Design review of a minibinder against thioredoxin

The target was a thioredoxin from Actinomycetes, one of a family of small proteins that reduce disulfide bonds.

Target sequence: MSNARDVTAETFDTEVLQSSKPVVVDFWADWCRPCLAFAPILDQLASDHSDKINLVKVDTEAEPQLAAKYGIMALPTLKVFVNGEVVNSLSGLRSKAALETELAGILS

The site consisted largely of loops. It took in the target's Trp31 to Pro34 and nearby Ala37, the mostly nonpolar stretch from Gly71 to Pro76, and Ser91 to Leu93. Glu61 and a helix bearing Pro64, Gln65, Ala68 and Lys69 completed it. The binder, an 85-residue protein of three helices, faced this surface with its second and third.

Starting design: SELSKEEFAAIFEYELNRRFGDELDEEDREEYYEEFLDNFYDAYREYLEFEDDDLDEDEIEDFIRREARMFINFIRYVQRERREQ

Backbone model:
């Protein structure tokens, strides 16, 4: 169960593209059991780094065209946005420590 | 219960043909076939490792069908963009 805010095609521009903070976008689906396991890891990451990043999620079943626009090829996939641009793309389940290493540029 | 790459890809090929029939030419079908293998076989392997338990064949096929349908949605997006050009 994720505490991250749900973002739709209608709110994506405001919540992600226009954000002044880096935004980690979790592309997921309810049939993706690794996605479900990833959610608490991402909640911990966002909680520990709440001064540095925002965490949101996109349900790819509800938003198939948004997922297609950003070339989501596997789940889970994180897309990291800074100033409206994708700066990182991470596919697959991984630990909080691995995420902190891979995202060090925006967490430091 | 692990599928060969050919068995894995056959699930995608079935879904592709079901959705598009003769709408895609053979060159596009071959390209999407290879792209599916390149991008989704690793996700399938991660799913098997994540579950740790024995999954039956129906559960494995359902996961792969859902991955295939997600990629097919991407193909629909690309094909629509081409037609609008």
């Amino acid at each position: 169960m994720s505490n991250a805010r749900d973002v739709t095609a209608e709110t994506f521009d405001t919540e992600v593209l226009q954000s002044s903070k880096p935004v980690v976008v979790d592309f997921w689906a309810d049939w993706c059991r690794p996605c479900l396991a990833f959610a608490p890891i991402l909640d911990q990451l966002a909680s520990d780094h709440s001064d540095k990043i925002n965490l949101v999620k996109v349900d790819t079943e509800a938003e198939p065209q948004l997922a297609a626009k950003y070339g989501i090829m596997a789940l889970p996939t994180l897309k990291v946005f800074v100033n409206g641009e994708v700066v990182n793309s991470l596919s697959g389940l991984r630990s909080k420590a691995a995420l902190e290493t891979e995202l060090a540029g925006i967490l430091s | 219960s692990e599928l060969s790459k050919e068995e894995f890809a056959a699930i995608f090929e079935y879904e592709l043909n079901r959705r598009f029939g003769d709408e895609l030419d053979e060159e596009d079908r071959e390209e999407y076939y290879e792209e599916f293998l390149d991008n989704f076989y690793d996700a399938y392997r991660e799913y098997l490792e994540f579950e740790d338990d024995d999954l039956d064949e129906d559960e494995i096929e359902d996961f792969i069908r859902r991955e295939a349908r997600m990629f097919i949605n991407f193909i629909r997006y690309v094909q629509r963009e081409r037609r609008e050009q």

All structures and changes in binding described here came from computation, and none was measured. Each round made swaps in the working design, meaning the best binder so far, and was judged against it.

1. Phe50→Trp with Arg80→Met was expected to hurt binding. The binder's Phe50, on helix 2, had nestled among the target's Arg33, Pro34, Ala37 and Leu93, while Arg80 on helix 3 hydrogen-bonded to the target's Gln65. The variant could not be placed reliably. Tryptophan may have been too bulky, and methionine cannot donate that hydrogen bond, but neither swap was tested alone.

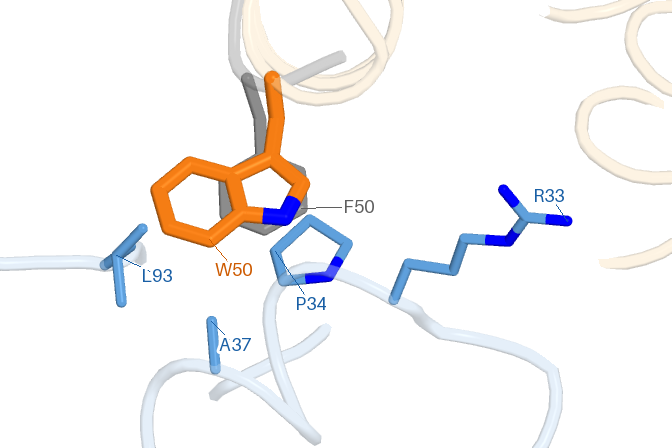
Phe50→Trp beside the target's Arg33, Pro34, Ala37 and Leu93, with the old side chain gray, the new one orange and target residues blue. Each close-up shows one of several predicted models, with close polar atoms joined by dashes; the text counts only contacts that most of the models share.

2. Phe71→Glu, on helix 3, was expected to hurt badly. The phenylalanine had rested on the target's Met73, and without it no dependable complex emerged. A charged carboxylate was probably a poor substitute for a ring beside that nonpolar side chain.

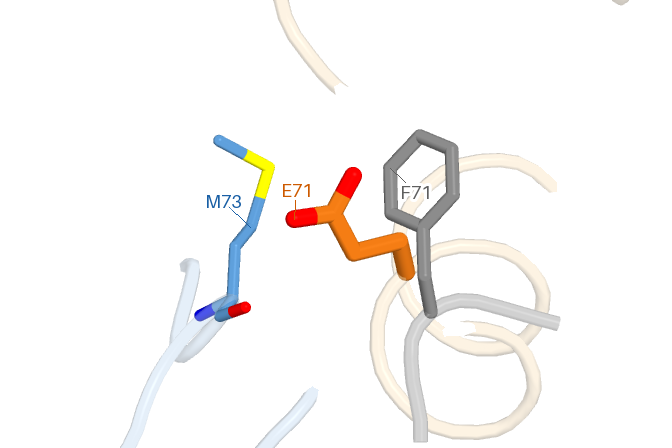
Phe71→Glu beside the target's Met73.

3. Pairing Phe71→Val with Tyr77→Gln was predicted to hurt. These helix 3 rings had covered the target's Met73 and its Ala68 and Lys69, respectively. Smaller side chains plausibly offered less packing surface, though the variant's position was too uncertain to confirm this. The starting sequence remained the working design.

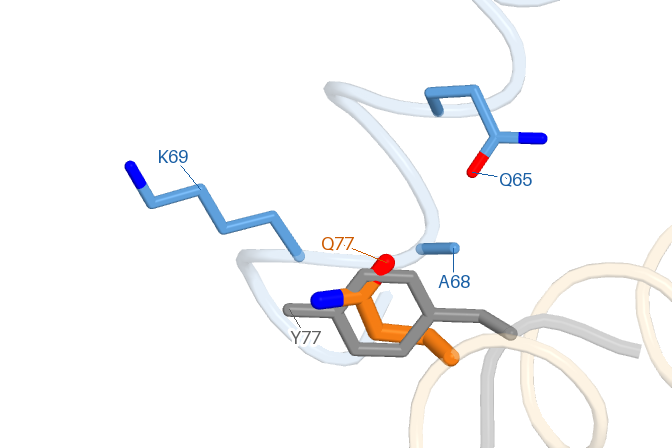
Tyr77→Gln with the target's Gln65, Ala68 and Lys69.

4. Together, Arg45→Leu, Tyr47→Gln and Phe63→Tyr were expected to help greatly, and all three were carried forward. On helix 2, Tyr47 had leaned on the target's Pro34, whereas Gln47 lay against the target's Arg33 and hydrogen-bonded to the backbone there and at Trp31. The binder's Glu46 picked up contact with that proline. Either ring at binder position 63 met the target's Trp31, and position 45 made no lasting contact. An amide pairing with exposed backbone was the likeliest source of the gain, although the round did not isolate it.

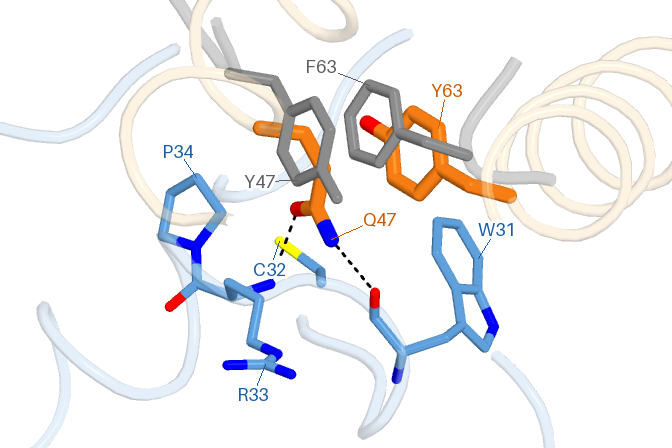
Tyr47→Gln and Phe63→Tyr near the target's Trp31, Cys32, Arg33 and Pro34.

5. Gln47→Tyr, Arg66→Ile and Asn73→Thr were predicted to hurt severely. The reversion removed the amide that bonded to the target's backbone. On helix 3, Arg66 had lain against the target's Trp31, and Asn73 had grazed its Pro64 and Ala68. The result fitted a role for the binder's Gln47, but with three swaps and no trustworthy model of the complex, the cause stayed open.

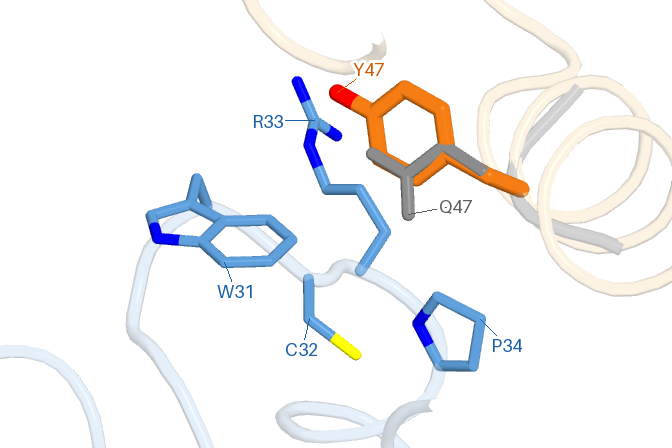
Gln47→Tyr, overlaid on the earlier design's pose, with the target's Trp31, Cys32, Arg33 and Pro34.

6. The combination of Glu46→Ser, Phe50→Tyr and Glu51→Asp was expected to hurt a great deal. Ser46 let go of the target's Pro34, and Tyr50 kept the target's Arg33 and Pro34 but lost Ala37 and Leu93. In the binder's loop, Asp51 still touched the target's Arg33 but formed no salt bridge, and the binder's Gln47 lost its bond to the target's Trp31. Shorter side chains and a hydroxyl near a nonpolar patch may each have contributed.

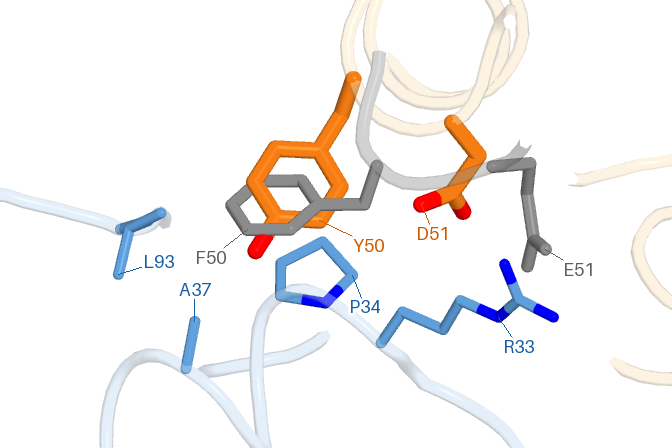
Phe50→Tyr and Glu51→Asp with the target's Arg33, Pro34, Ala37 and Leu93.

7. Met70→Leu was expected to help, and it joined the working design. This helix 3 methionine had contacted the target's Ala74 and Leu75. Leucine kept only the latter, while the binder's Phe40 reached the alanine. A branched, less flexible side chain may have seated better on this nonpolar loop.

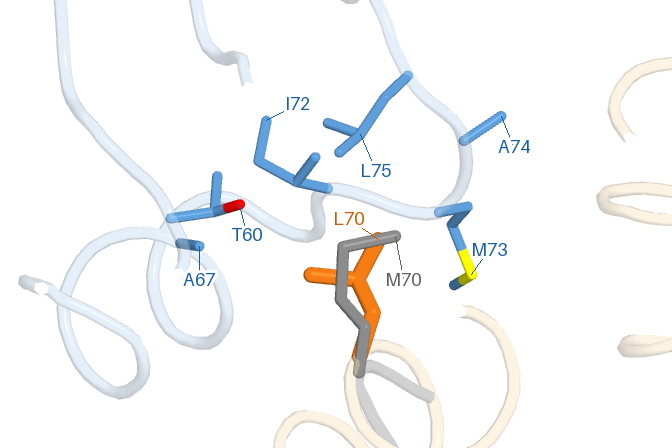
Met70→Leu among target residues including Ile72, Met73, Ala74 and Leu75.

8. Making both Phe40→Ala and Phe74→Gly was predicted to hurt. Phe40 on helix 2 had covered the target's Met73 and Ala74, and Phe74 on helix 3 its Gly71 and Met73. Alanine fell out of contact, glycine only skimmed the loop, and the binder's Asn39 left the target's Met73. Extra packing by the binder's Leu70 and a hydrogen bond from its Asn73 to the target's Pro64 backbone apparently did not compensate. Glycine may also have loosened the helix.

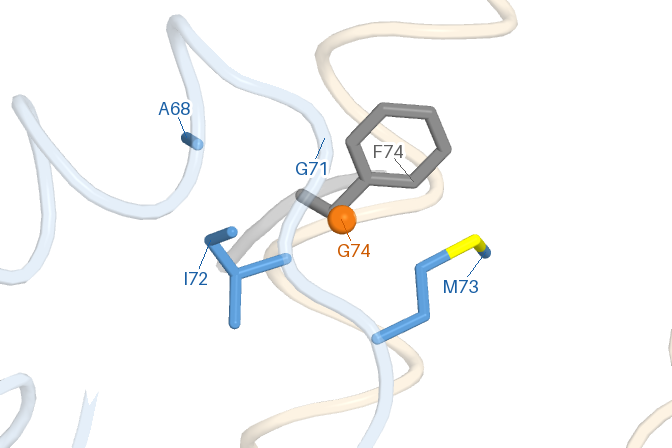
Phe74→Gly near the target's Ala68, Gly71, Ile72 and Met73.

9. Leu48→Ala, Asp62→Glu and Phe71→Tyr were expected to hurt markedly. Binder positions 48 and 62 had no stable hold on the target, and either ring at 71 touched the target's Met73. Elsewhere, the binder's Leu70 gained packing, but its Asn39 and Glu46 lost theirs, and its Gln47 traded the bond to the target's Trp31 for contact with Pro34. This suggested a shifted fit, traceable to no single swap.

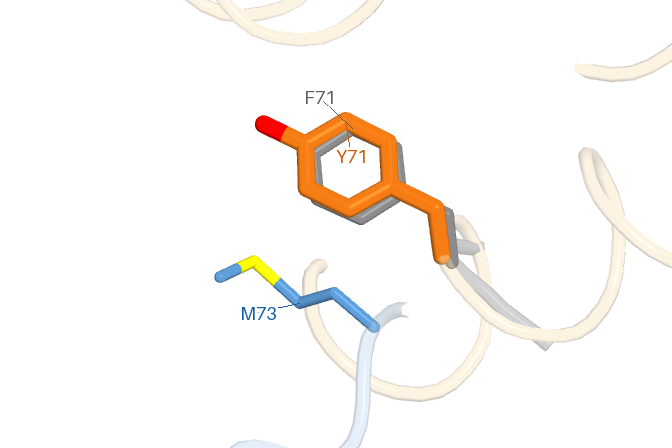
Phe71→Tyr beside the target's Met73.

10. On its own, Asn73→Asp was predicted to hurt. Both helix 3 side chains merely brushed the target's Pro64 and Ala68, and the binder's Arg66 even gained a salt bridge to the target's Glu61. The contacts did not explain the result, though a charge near those nonpolar residues may have been costly.

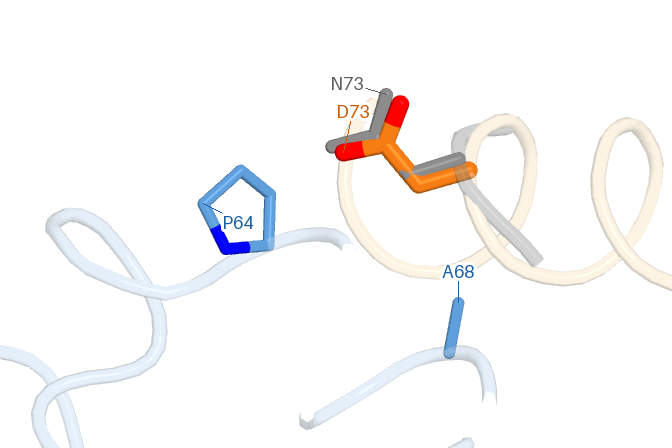
Asn73→Asp near the target's Pro64 and Ala68.

11. Phe40→Glu with Phe71→Tyr was expected to help, and both entered the working design. Glu40 only grazed the target's Met73 and Ala74, where the ring had packed, and Tyr71 came away from that methionine. The binder's Phe74 left it too, and its Leu70 lost the target's Leu75. In exchange, the binder's Glu35 and Phe36 closed on the target's Met73, and the binder's Glu46 hydrogen-bonded to the backbone of the target's Leu93. The benefit seemed to come from helix 2 settling differently.

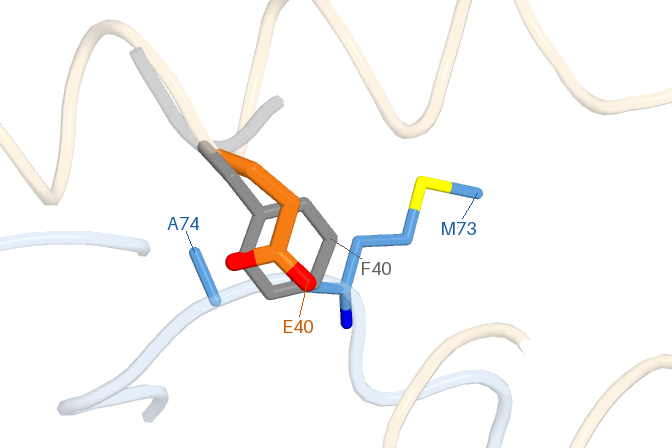
Phe40→Glu beside the target's Met73 and Ala74.

12. Asp28→Ile and Asp52→Gly were expected to make little difference and were not kept. Neither position, one on helix 2 and one in a loop, engaged the target before or after, which fitted the neutral result.

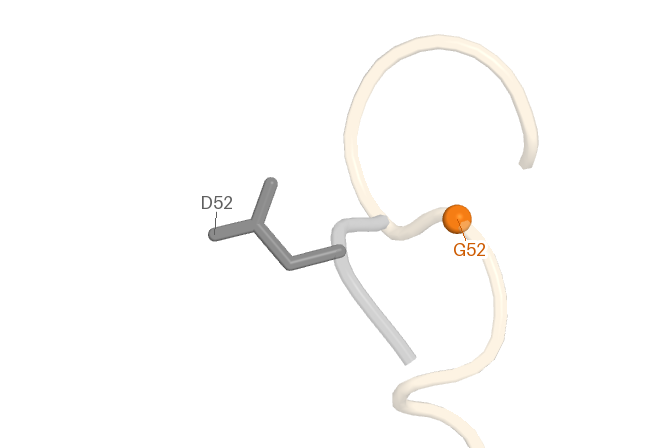
Asp52→Gly, with no target residue near enough to show.

13. Phe8→Leu combined with Asn73→Tyr was predicted to hurt sharply. Asn73 had lightly touched the target's Pro64, Gln65 and Ala68, and tyrosine pressed on the proline. Around the target's Met73, the binder's Phe36 and Asn39 gave way to its Tyr71 and Phe74. Position 8 on helix 1 stayed off the target, so any effect there probably came through the binder's fold.

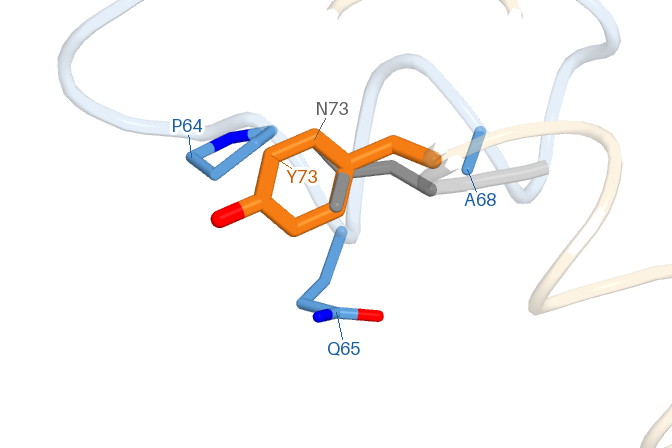
Asn73→Tyr with the target's Pro64, Gln65 and Ala68.

14. Glu67→Met with Asn73→Tyr was also expected to hurt badly. Either side chain at position 67, on helix 3, lay against the target's Trp31, while the tyrosine met the target's Pro64 and Gln65. The binder's Asn39 again lost the target's Met73, and the binder's Leu70 moved from the target's Ala74 to Leu75. A new salt bridge between the binder's Arg66 and the target's Glu61 was evidently not enough.

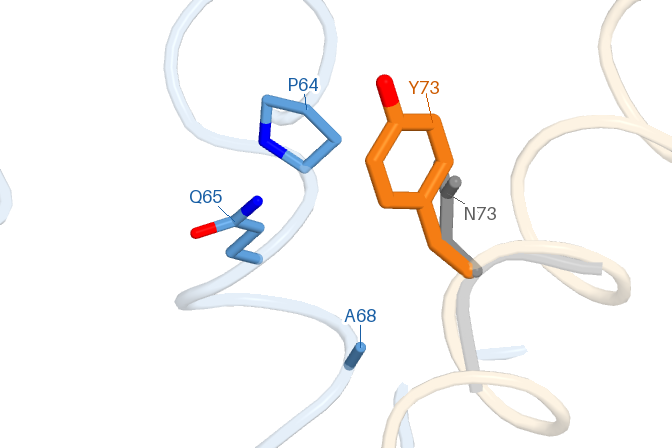
Asn73→Tyr beside the target's Pro64, Gln65 and Ala68.

15. The pair Arg19→Glu and Asn73→Tyr was predicted to hurt greatly. Position 19 on helix 1 lay outside the interface, and the tyrosine rested on the target's Pro64 and Gln65. As in the previous two rounds, the binder's Leu70 and Phe74 regained contacts shed in round 11. The bulky ring may have nudged helix 3, though the charge reversal could also have mattered.

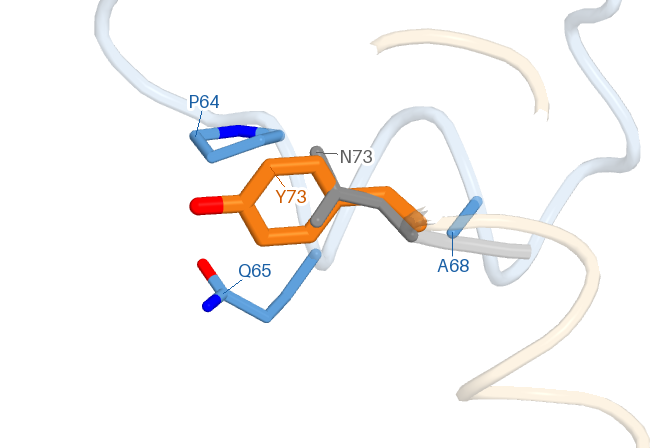
Asn73→Tyr near the target's Pro64, Gln65 and Ala68.

16. Asp38→Glu, Leu48→Ala and Gln79→Arg were expected to hurt severely. None of these positions held the target, yet the binder's Glu35, Phe36 and Asn39 all left the target's Met73, which met the binder's Leu70 and Tyr71 instead. Leu48→Ala had also featured in round 9, so that leucine may have braced the helical bundle.

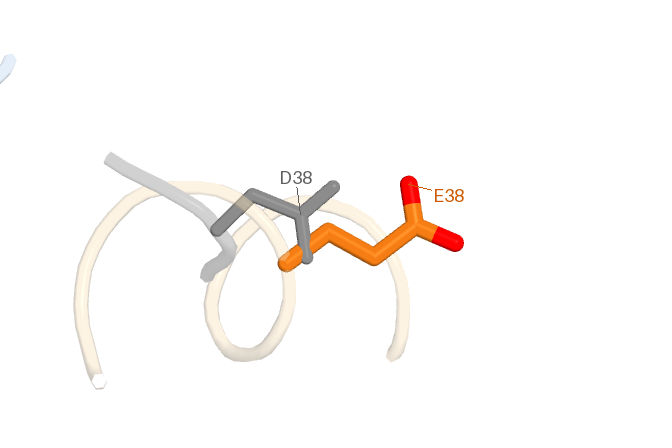
Asp38→Glu, with no target residue close enough to draw.

17. Asp25→Pro, Glu35→Phe and Asn73→Tyr were predicted to hurt, leaving the working design unchanged. Position 25, in a binder loop, stayed clear of the target. Phe35 only skimmed the target's Met73, where glutamate had packed, and the tyrosine again settled on the target's Pro64 and Gln65. Any of the three could have contributed.

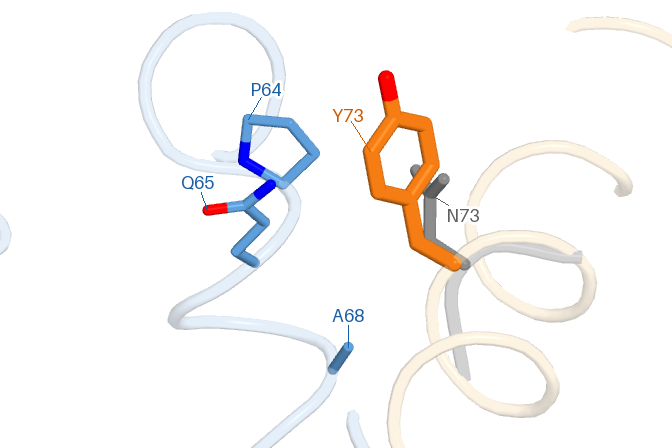
Asn73→Tyr alongside the target's Pro64, Gln65 and Ala68.

The best design overall came from round 11 and carried Phe40→Glu, Arg45→Leu, Tyr47→Gln, Phe63→Tyr, Met70→Leu and Phe71→Tyr. It was predicted to bind far better than the start, with a confidently modelled interface.

Final design: SELSKEEFAAIFEYELNRRFGDELDEEDREEYYEEFLDNEYDAYLEQLEFEDDDLDEDEIEDYIRREARLYINFIRYVQRERREQ

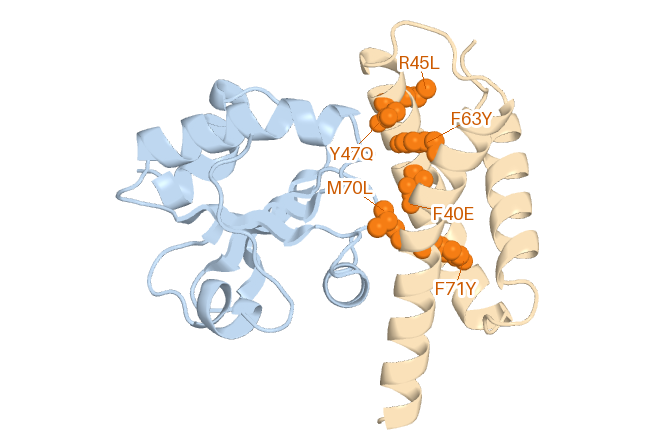
The whole final complex, with the target pale blue, the binder pale orange and side chains that differ from the start as orange spheres.

Around the target's Trp31 to Pro34, the predictions favored hydrogen bonds to backbone alongside close packing. The binder's Gln47 bonded to the target's Trp31 and Arg33, and the binder's Glu46 to the target's Leu93. Phenylalanine at binder position 50 covered the target's Pro34, Ala37 and Leu93, and glutamate at 51 had the reach for a salt bridge to the target's Arg33. The binder's Tyr63, Arg66 and Glu67 laid a ring and long side chains against the target's Trp31.

Across the rest of the site, the predictions favored the binder's Glu35, Phe36 and Asn39 around the target's Met73, with the binder's nonpolar Leu70 and Phe74 on the same loop. The binder's Tyr77 covered the target's Ala68 and Lys69, and the binder's Arg69 paired with the target's Glu61. They disfavored glutamate at binder position 71 and aspartate at 73, each tested alone. On the weaker evidence of combined swaps, they also disfavored tyrosine at 73, larger rings at 50, shorter side chains at 46 and 51, alanine at 48 and glycine at 74.